# Mutating a nanobody against a GreA/GreB-family protein

Our target is a transcription elongation factor GreA/GreB C-terminal domain-containing protein from Burkholderiaceae.

Here is its sequence: MRKTIFLTRAHVERLNSLVVDQALPTHKRQSLREIIDQAIVCTHTSLPAKAITLHTPFLCIEAQHREHLLWRIVYPEDADYRQGKLSILSPAGMALFGLHEGQHVRVAVPESLNFLEITVEEVLEPERIH

And here is the starting nanobody: EVQLVESGGRLVRTGGSLRLSCAASGFTFSSYNMGWFRQAPGKEREVVAAIDPSGSFAWHADFVKGRFTISRDNAKNTVYLQMNSLKPEDTAVYYCAANPTARFTRRSQYEYWGQGTQVTVSS

Backbone model:
């Protein structure tokens, strides 16, 4: 099933700064441009409640060991795979962005030579700034 | 030096309630997932609940869901376990533990452990 991507204007502005960043590999910048070009730009209140977007924590189940993972997709400067902060530019970040609860995906991760089989179990509310 | 110190374990009757506390020091508490584990005699240590660094996401094992609630107070470097509707099967030593990784149910990813507090639930 082809995923439908929703972004806020703030997301688009920040992602465009990565698209033009000459320090990043061309293929990653092109992948981001496609995400932006496909996206429906909306207000924050119009974002789908159950879709993975930037900074949204989501719970996954990894098939091989049936283990829970708490992940979120972040901008590259905030990435820390061990802590579950996946760069939007990483293979896993790109594959998971825009997925909904119940969707299944195979992702490449730094810790494994093989793909992980991931099911998105729950998409949570974004962390609020206090 | 890293320390996790549990407190609040005691003897209670079936149906009773307890609140466990775990005071943390010696590491950046707000950067860690915190978990509660339990170990009954003759059984393996098992994860009971876990909570993410911000406190916005809590996970509970199915055998305690609806009865136990994990929470944390990052200003006090403390994690809690509210235990309601206690059963004799909940009798165990309860351990607080800290884990910086996304695999919050995997015991081997927990780096720091407390000494445990005994909870005993009588019929």
């Amino acid at each position: 099933m082809r995923k439908t991507i929703f972004l806020t204007r703030a997301h688009v502005e920040r992602l465009n700064s990565l698209v033009v960043d000459q320090a990043l590999p061309t293929h990653k910048r092109q992948s981001l441009r496609e995400i932006i070009d496909q996206a429906i730009v909306c207000t924050h209140t119009s974002l789908p409640a159950k879709a993975i977007t930037l900074h949204t924590p989501f719970l996954c189940i990894e098939a091989q060991h049936r283990e829970h993972l708490l992940w979120r997709i972040v901008y590259p400067e905030d990435a820390d795979y061990r802590q579950g902060k996946l760069s939007i530019l990483s293979p896993a970040g790109m594959a998971l962005f825009g997925l909904h609860e119940g969707q299944h995906v195979r992702v490449a991760v730094p810790e494994s030579l093989n793909f992980l089989e991931i099911t998105v179990e729950e998409v949570l509310e974004p962390e609020r700034i206090h | 030096e890293v320390q996790l110190v549990e407190s609040g374990g005691r003897l209670v009757r079936t149906g009773g309630s307890l609140r466990l506390s775990c005071a943390a020091s010696g590491f950046t508490f707000s950067s860690y997932n915190m978990g509660w584990f339990r170990q009954a005699p003759g059984k393996e240590r098992e994860v009971v609940a876990a909570i993410d660094p911000s406190g916005s996401f809590a996970w509970h094992a199915d055998f305690v869901k609806g009865r136990f609630t994990i929470s944390r107070d990052n200003a006090k470097n403390t994690v809690y376990l509210q235990m309601n509707s206690l059963k004799p099967e909940d009798t165990a030593v309860y351990y607080c533990a800290a884990n910086p990784t996304a695999r919050f149910t995997r015991r081997s990813q927990y780096e720091y452990w407390g000494q445990g507090t005994q909870v005993t639930v009588s019929s």

Nothing here has been tested at the bench: the structures and the effects on binding are all computed predictions.

## 1. Arg106Lys

We begin in the binder's CDR3 with Arg106Lys, which scores about level with the starting design, our first reference. Arginine lies against the target's Glu67 and forms a salt bridge with it, and lysine does the same, so the two cations look interchangeable. Binder Thr105 also picks up a hydrogen bond to the backbone of target His68, without evident benefit. We keep arginine.

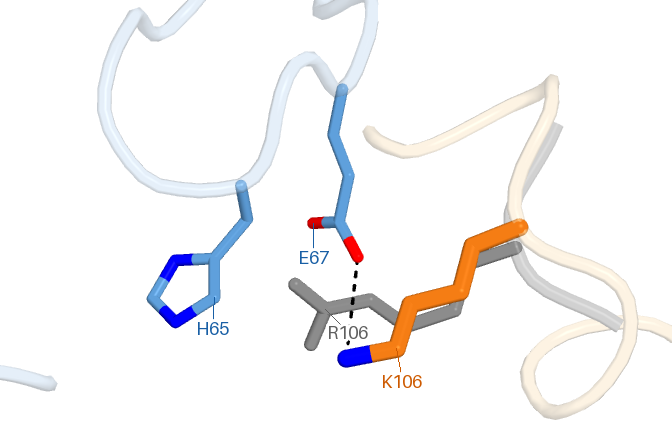
Arg106Lys beside target His65 and Glu67, with the old side chain in gray, the new one in orange and target residues in blue. Here and below, any dashes link polar atoms that lie close in one sampled model; the discussion ignores those that don't recur across predictions.

## 2. Ser54His

Over in CDR2, Ser54His leaves predicted affinity essentially unchanged. Serine only grazes the target's Glu127, and the larger histidine does no more. Notice that binder Asp52 loses its salt bridge to target Arg72 at no apparent net cost, which suggests that this pairing is dispensable. The reference stands.

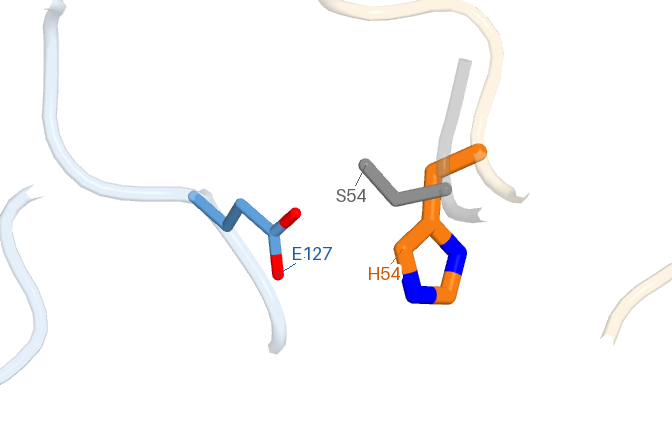
Ser54His, shown with target Glu127.

## 3. Ala102Val

Now take Ala102Val, in CDR3. It is a far poorer predicted binder. In the reference, Ala102 makes backbone-to-backbone hydrogen bonds with the target's Leu70, on a strand, and Arg82, in a helix. With valine, the nanobody cannot be placed reliably, so we have no new contacts to read. A reasonable inference is that the chains come too close here to admit a branched side chain. Alanine stays.

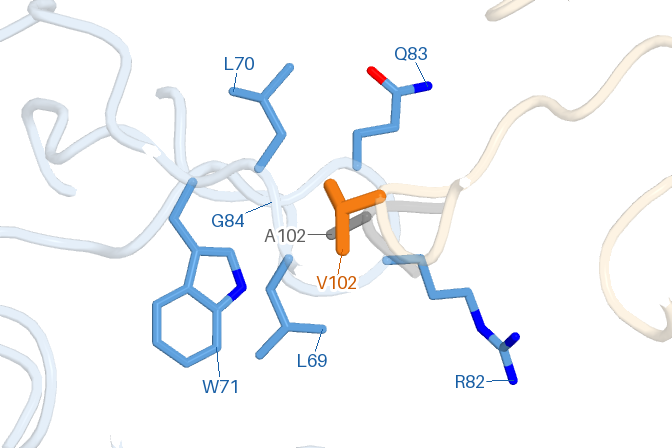
Ala102Val among target Leu69, Leu70, Trp71, Arg82, Gln83 and Gly84.

## 4. Ser31Gly

With Ser31Gly, in CDR1, the modelled interface holds steady. Serine just brushes the target's Gln83, and glycine has no consistent partner. There was apparently little to lose at this peripheral position, and we leave the reference alone.

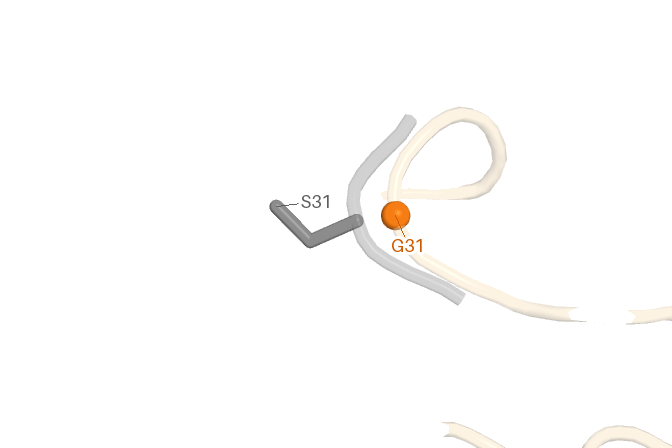
Ser31Gly, with no target residue near enough to be drawn.

## 5. Phe104Ile

Back in CDR3, Phe104Ile is predicted to strengthen binding. Phenylalanine rests on the target's strand residues Leu59, His68, Leu69 and Leu70. Isoleucine gives up Leu69, keeps the others and adds a main-chain hydrogen bond with the backbone of His68.

Other binder residues respond too: Trp59 now hydrogen-bonds to target His68, Thr105 bonds to that residue's backbone, and Phe57 reaches target Glu122. Perhaps a smaller hydrophobic side chain lets the loop settle more snugly along the strand. This variant becomes the reference.

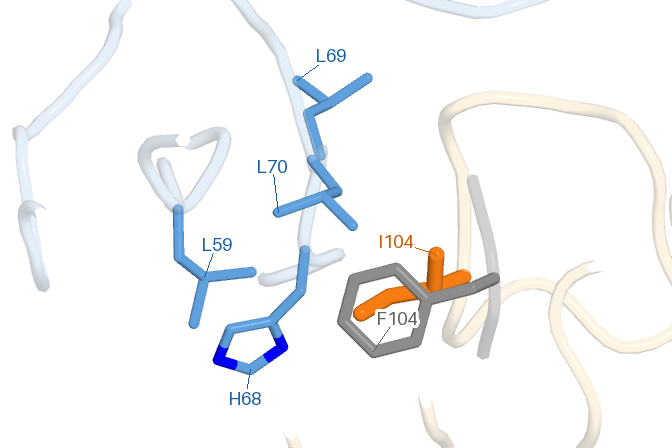
Phe104Ile with target Leu59, His68, Leu69 and Leu70.

## 6. Trp59His

Next comes Trp59His, in CDR2, and predicted affinity decreases. The binder's tryptophan both leans on target His68 and hydrogen-bonds to it. Histidine keeps the contact but loses the bond. Its smaller ring probably covers less surface and cannot put a donor in the same place, so we retain tryptophan.

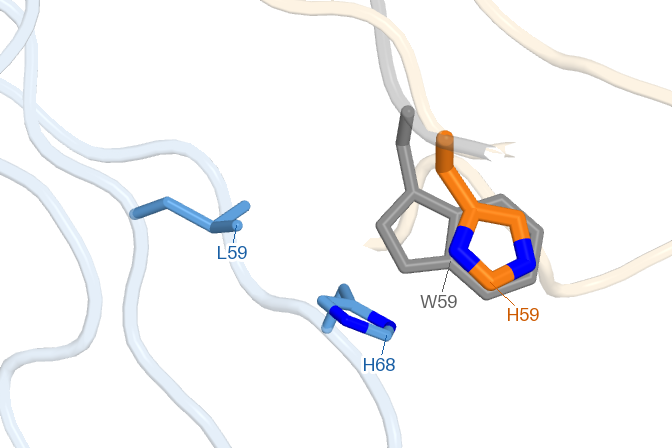
The binder's Trp59His next to target Leu59 and His68.

## 7. Asp52Ser

Asp52Ser, also in CDR2, scores below the reference. By this stage, aspartate makes only glancing contact with target Leu70 and Arg72, and serine skims Leu70 alone. Such faint contacts hardly explain the result, although a longer-range attraction between the acid and Arg72 could contribute. Aspartate remains.

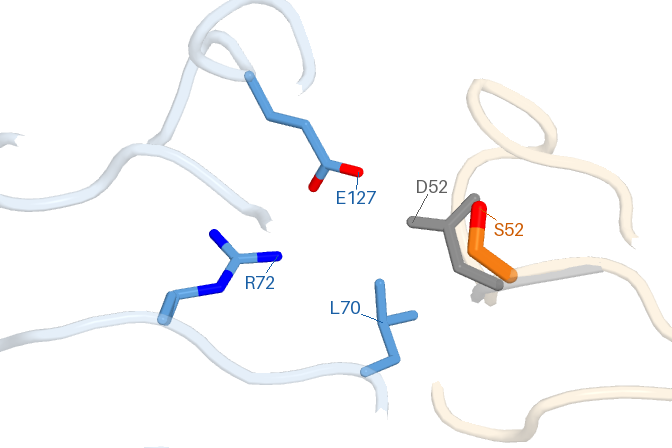
Asp52Ser with target Leu70, Arg72 and Glu127.

## 8. Thr105Gln

We return to CDR3 for Thr105Gln, and the modelled interface deteriorates sharply. Threonine sits against target His68 and hydrogen-bonds to its backbone. The glutamine variant yields no trustworthy arrangement of the complex, so any explanation is tentative. Both residues are polar, but threonine holds its hydroxyl near the main chain, while glutamine's flexible amide may reach too far. We set it aside.

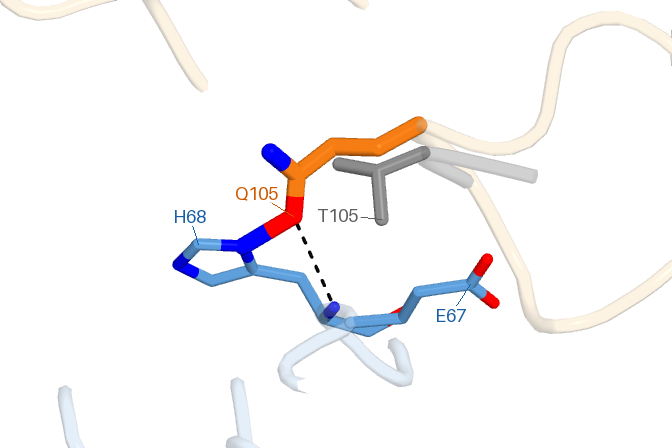
Thr105Gln alongside target Glu67 and His68.

## 9. Arg106Ala

One residue along, Arg106Ala gives a better predicted binder. The salt bridge with target Glu67 disappears, though alanine still touches that residue. Meanwhile binder Thr105 gains a further hydrogen bond to target His68, and binder Phe57 loses contact with target Glu122.

Remember that lysine made no difference here. Exposed salt bridges often earn little, because charges must shed water and long side chains must give up motion. Alanine may spare those costs and leave its neighbor more room. The reference is now Phe104Ile + Arg106Ala.

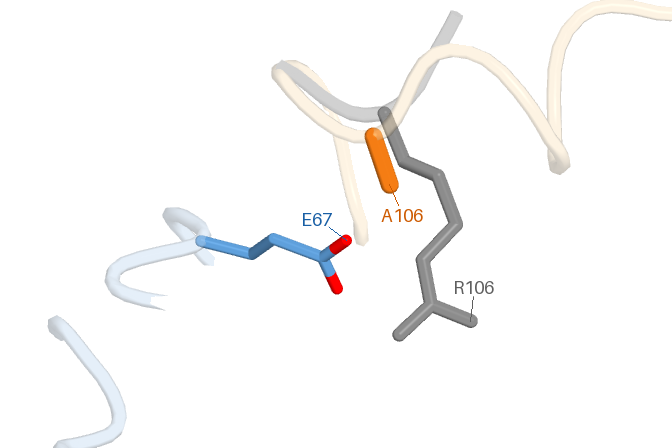
Arg106Ala beside target Glu67.

## 10. Ala102Ile

Ala102Ile, in the same loop, scores far below the new reference. Alanine's backbone pairs with those of target Leu70 and Arg82, whereas isoleucine leaves us without a dependable model of the complex. Like valine, it branches right next to the main chain, so both results point toward a shortage of space. We stay with alanine.

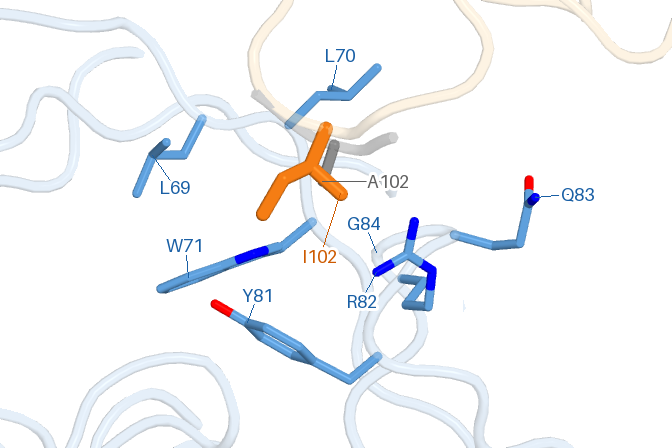
Ala102Ile among target Leu69 to Trp71 and Tyr81 to Gly84.

## 11. Thr101Glu

Next door, Thr101Glu is predicted to weaken binding. Threonine rests against target Arg82 in the helix; glutamate keeps that contact and adds a salt bridge. From contacts alone, you would expect the opposite outcome. Possibly the cost of desolvating and ordering glutamate exceeds what the charge pair returns. Threonine is kept.

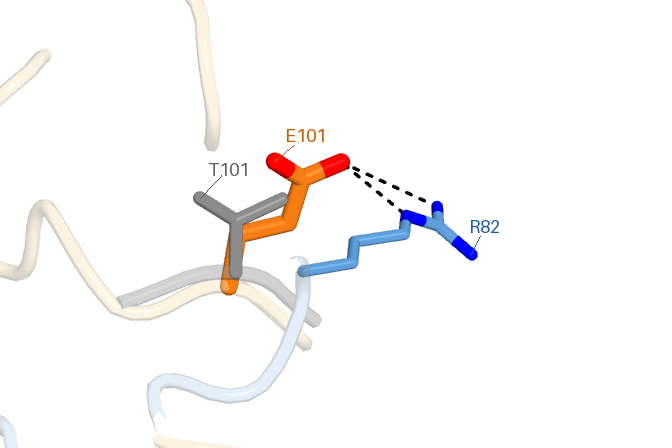
Thr101Glu with target Arg82.

## 12. Arg103Trp

With Arg103Trp, again in CDR3, predicted affinity increases. Arginine forms salt bridges with the target's Glu62, Glu67 and Glu111 and touches its Leu69. Tryptophan surrenders those bridges and spreads across target Glu62, Glu67, Leu69 and Leu116, all on strands. Binder Thr105 and the backbone of Ala106 also gain hydrogen bonds to Glu67.

The patch looks acidic, but its leucines and the carbon stems of its glutamates offer nonpolar surface, which plausibly suits a broad, flat ring. We carry this mutation into the reference.

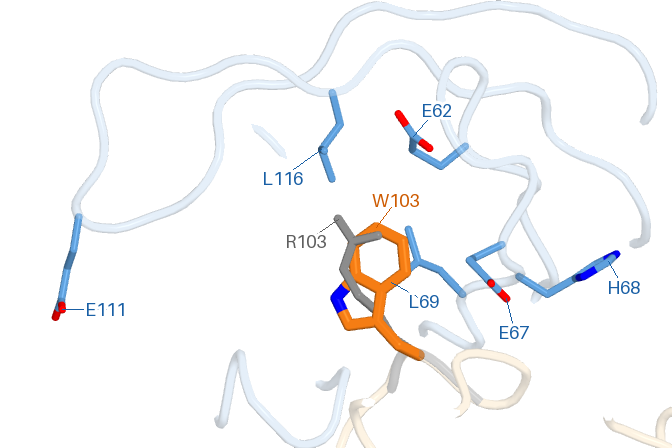
Arg103Trp with target Glu62, Glu67, His68, Leu69, Glu111 and Leu116.

## 13. Phe57Arg

Phe57Arg, in CDR2, is a poorer predicted binder. Phenylalanine nestles against target Leu59 and Leu70 on the strands and Leu124 in a loop. Arginine keeps Leu124 and meets target Pro57, but loses the other leucines. Binder Asp52 now contacts Leu70, evidently without making up the difference. This hydrophobic cluster seems to prefer a ring to a charge, and phenylalanine stays.

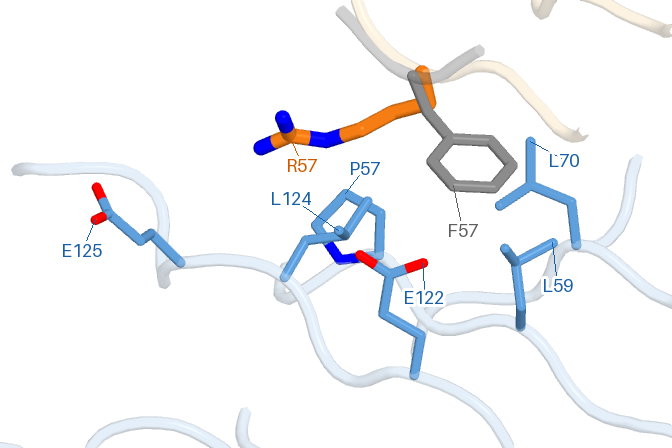
Phe57Arg with target Pro57, Leu59, Leu70, Glu122, Leu124 and Glu125.

## 14. Trp103Leu

In CDR3, Trp103Leu is predicted to weaken binding greatly. Where tryptophan covers target Glu62, Glu67, Leu69 and Leu116, leucine reaches only Leu69, and binder Ile104 also comes away from target Leu70. So hydrophobicity alone appears insufficient. Arginine and tryptophan both extend to the glutamates, and leucine is presumably too short. We keep tryptophan.

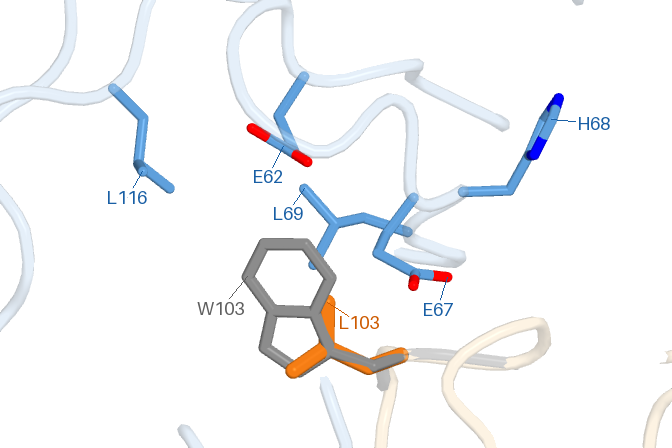
Trp103Leu with target Glu62, Glu67, His68, Leu69 and Leu116.

## 15. Thr101Trp

Nearby in CDR3 we have Thr101Trp, and the modelled interface deteriorates. Tryptophan preserves threonine's contact with target Arg82 and extends to Gln83, so lost contacts cannot account for this. Since glutamate also scored lower here, the position may simply favor a compact residue. The reference is unchanged.

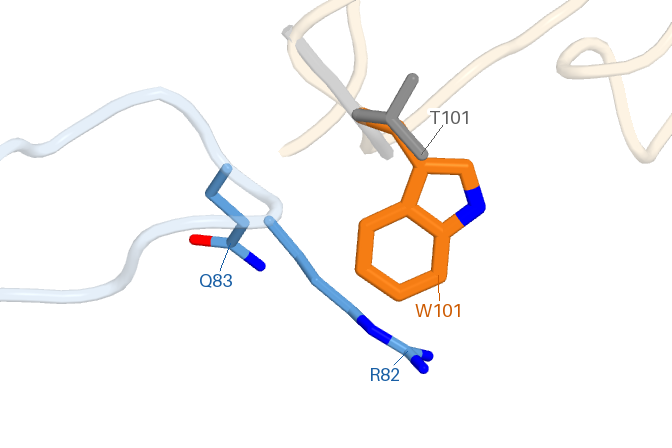
Thr101Trp beside target Arg82 and Gln83.

## What this target wants from a binder

The best design of the series is Arg103Trp + Phe104Ile + Arg106Ala. It scores far above the start, and its interface is predicted with moderate confidence.

Here is its sequence: EVQLVESGGRLVRTGGSLRLSCAASGFTFSSYNMGWFRQAPGKEREVVAAIDPSGSFAWHADFVKGRFTISRDNAKNTVYLQMNSLKPEDTAVYYCAANPTAWITARSQYEYWGQGTQVTVSS

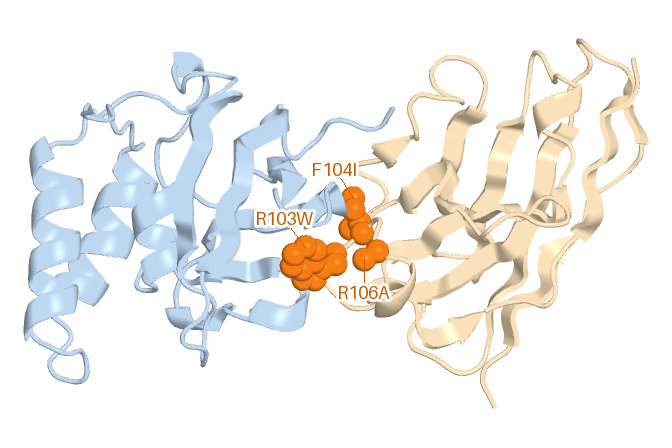
The whole final complex, with the target in pale blue, the binder in pale orange and the side chains that differ from the start as orange spheres.

So, the predictions favor a CDR3 lying close along the target strand from Glu67 to Leu70, held there largely through backbone hydrogen bonds and snug packing. On the binder, that means compact threonine at 101, tiny alanine at 102, a broad aromatic ring at 103, isoleucine in preference to phenylalanine at 104, a short hydrogen-bonding threonine at 105 and alanine in preference to a long cation at 106. CDR2 supports the loop with Phe57 on the target's leucine cluster and Trp59 on its His68, and aspartate is favored over serine at 52, for less clear reasons.

Above all, the predictions warn against branched side chains at binder position 102, leucine at 103 and glutamine at 105. They also disfavor enlarging 101, putting arginine at 57 or shrinking the ring at 59. And be wary of choosing a residue just for its salt bridge: in these models, close fit appears to matter more than matching charges.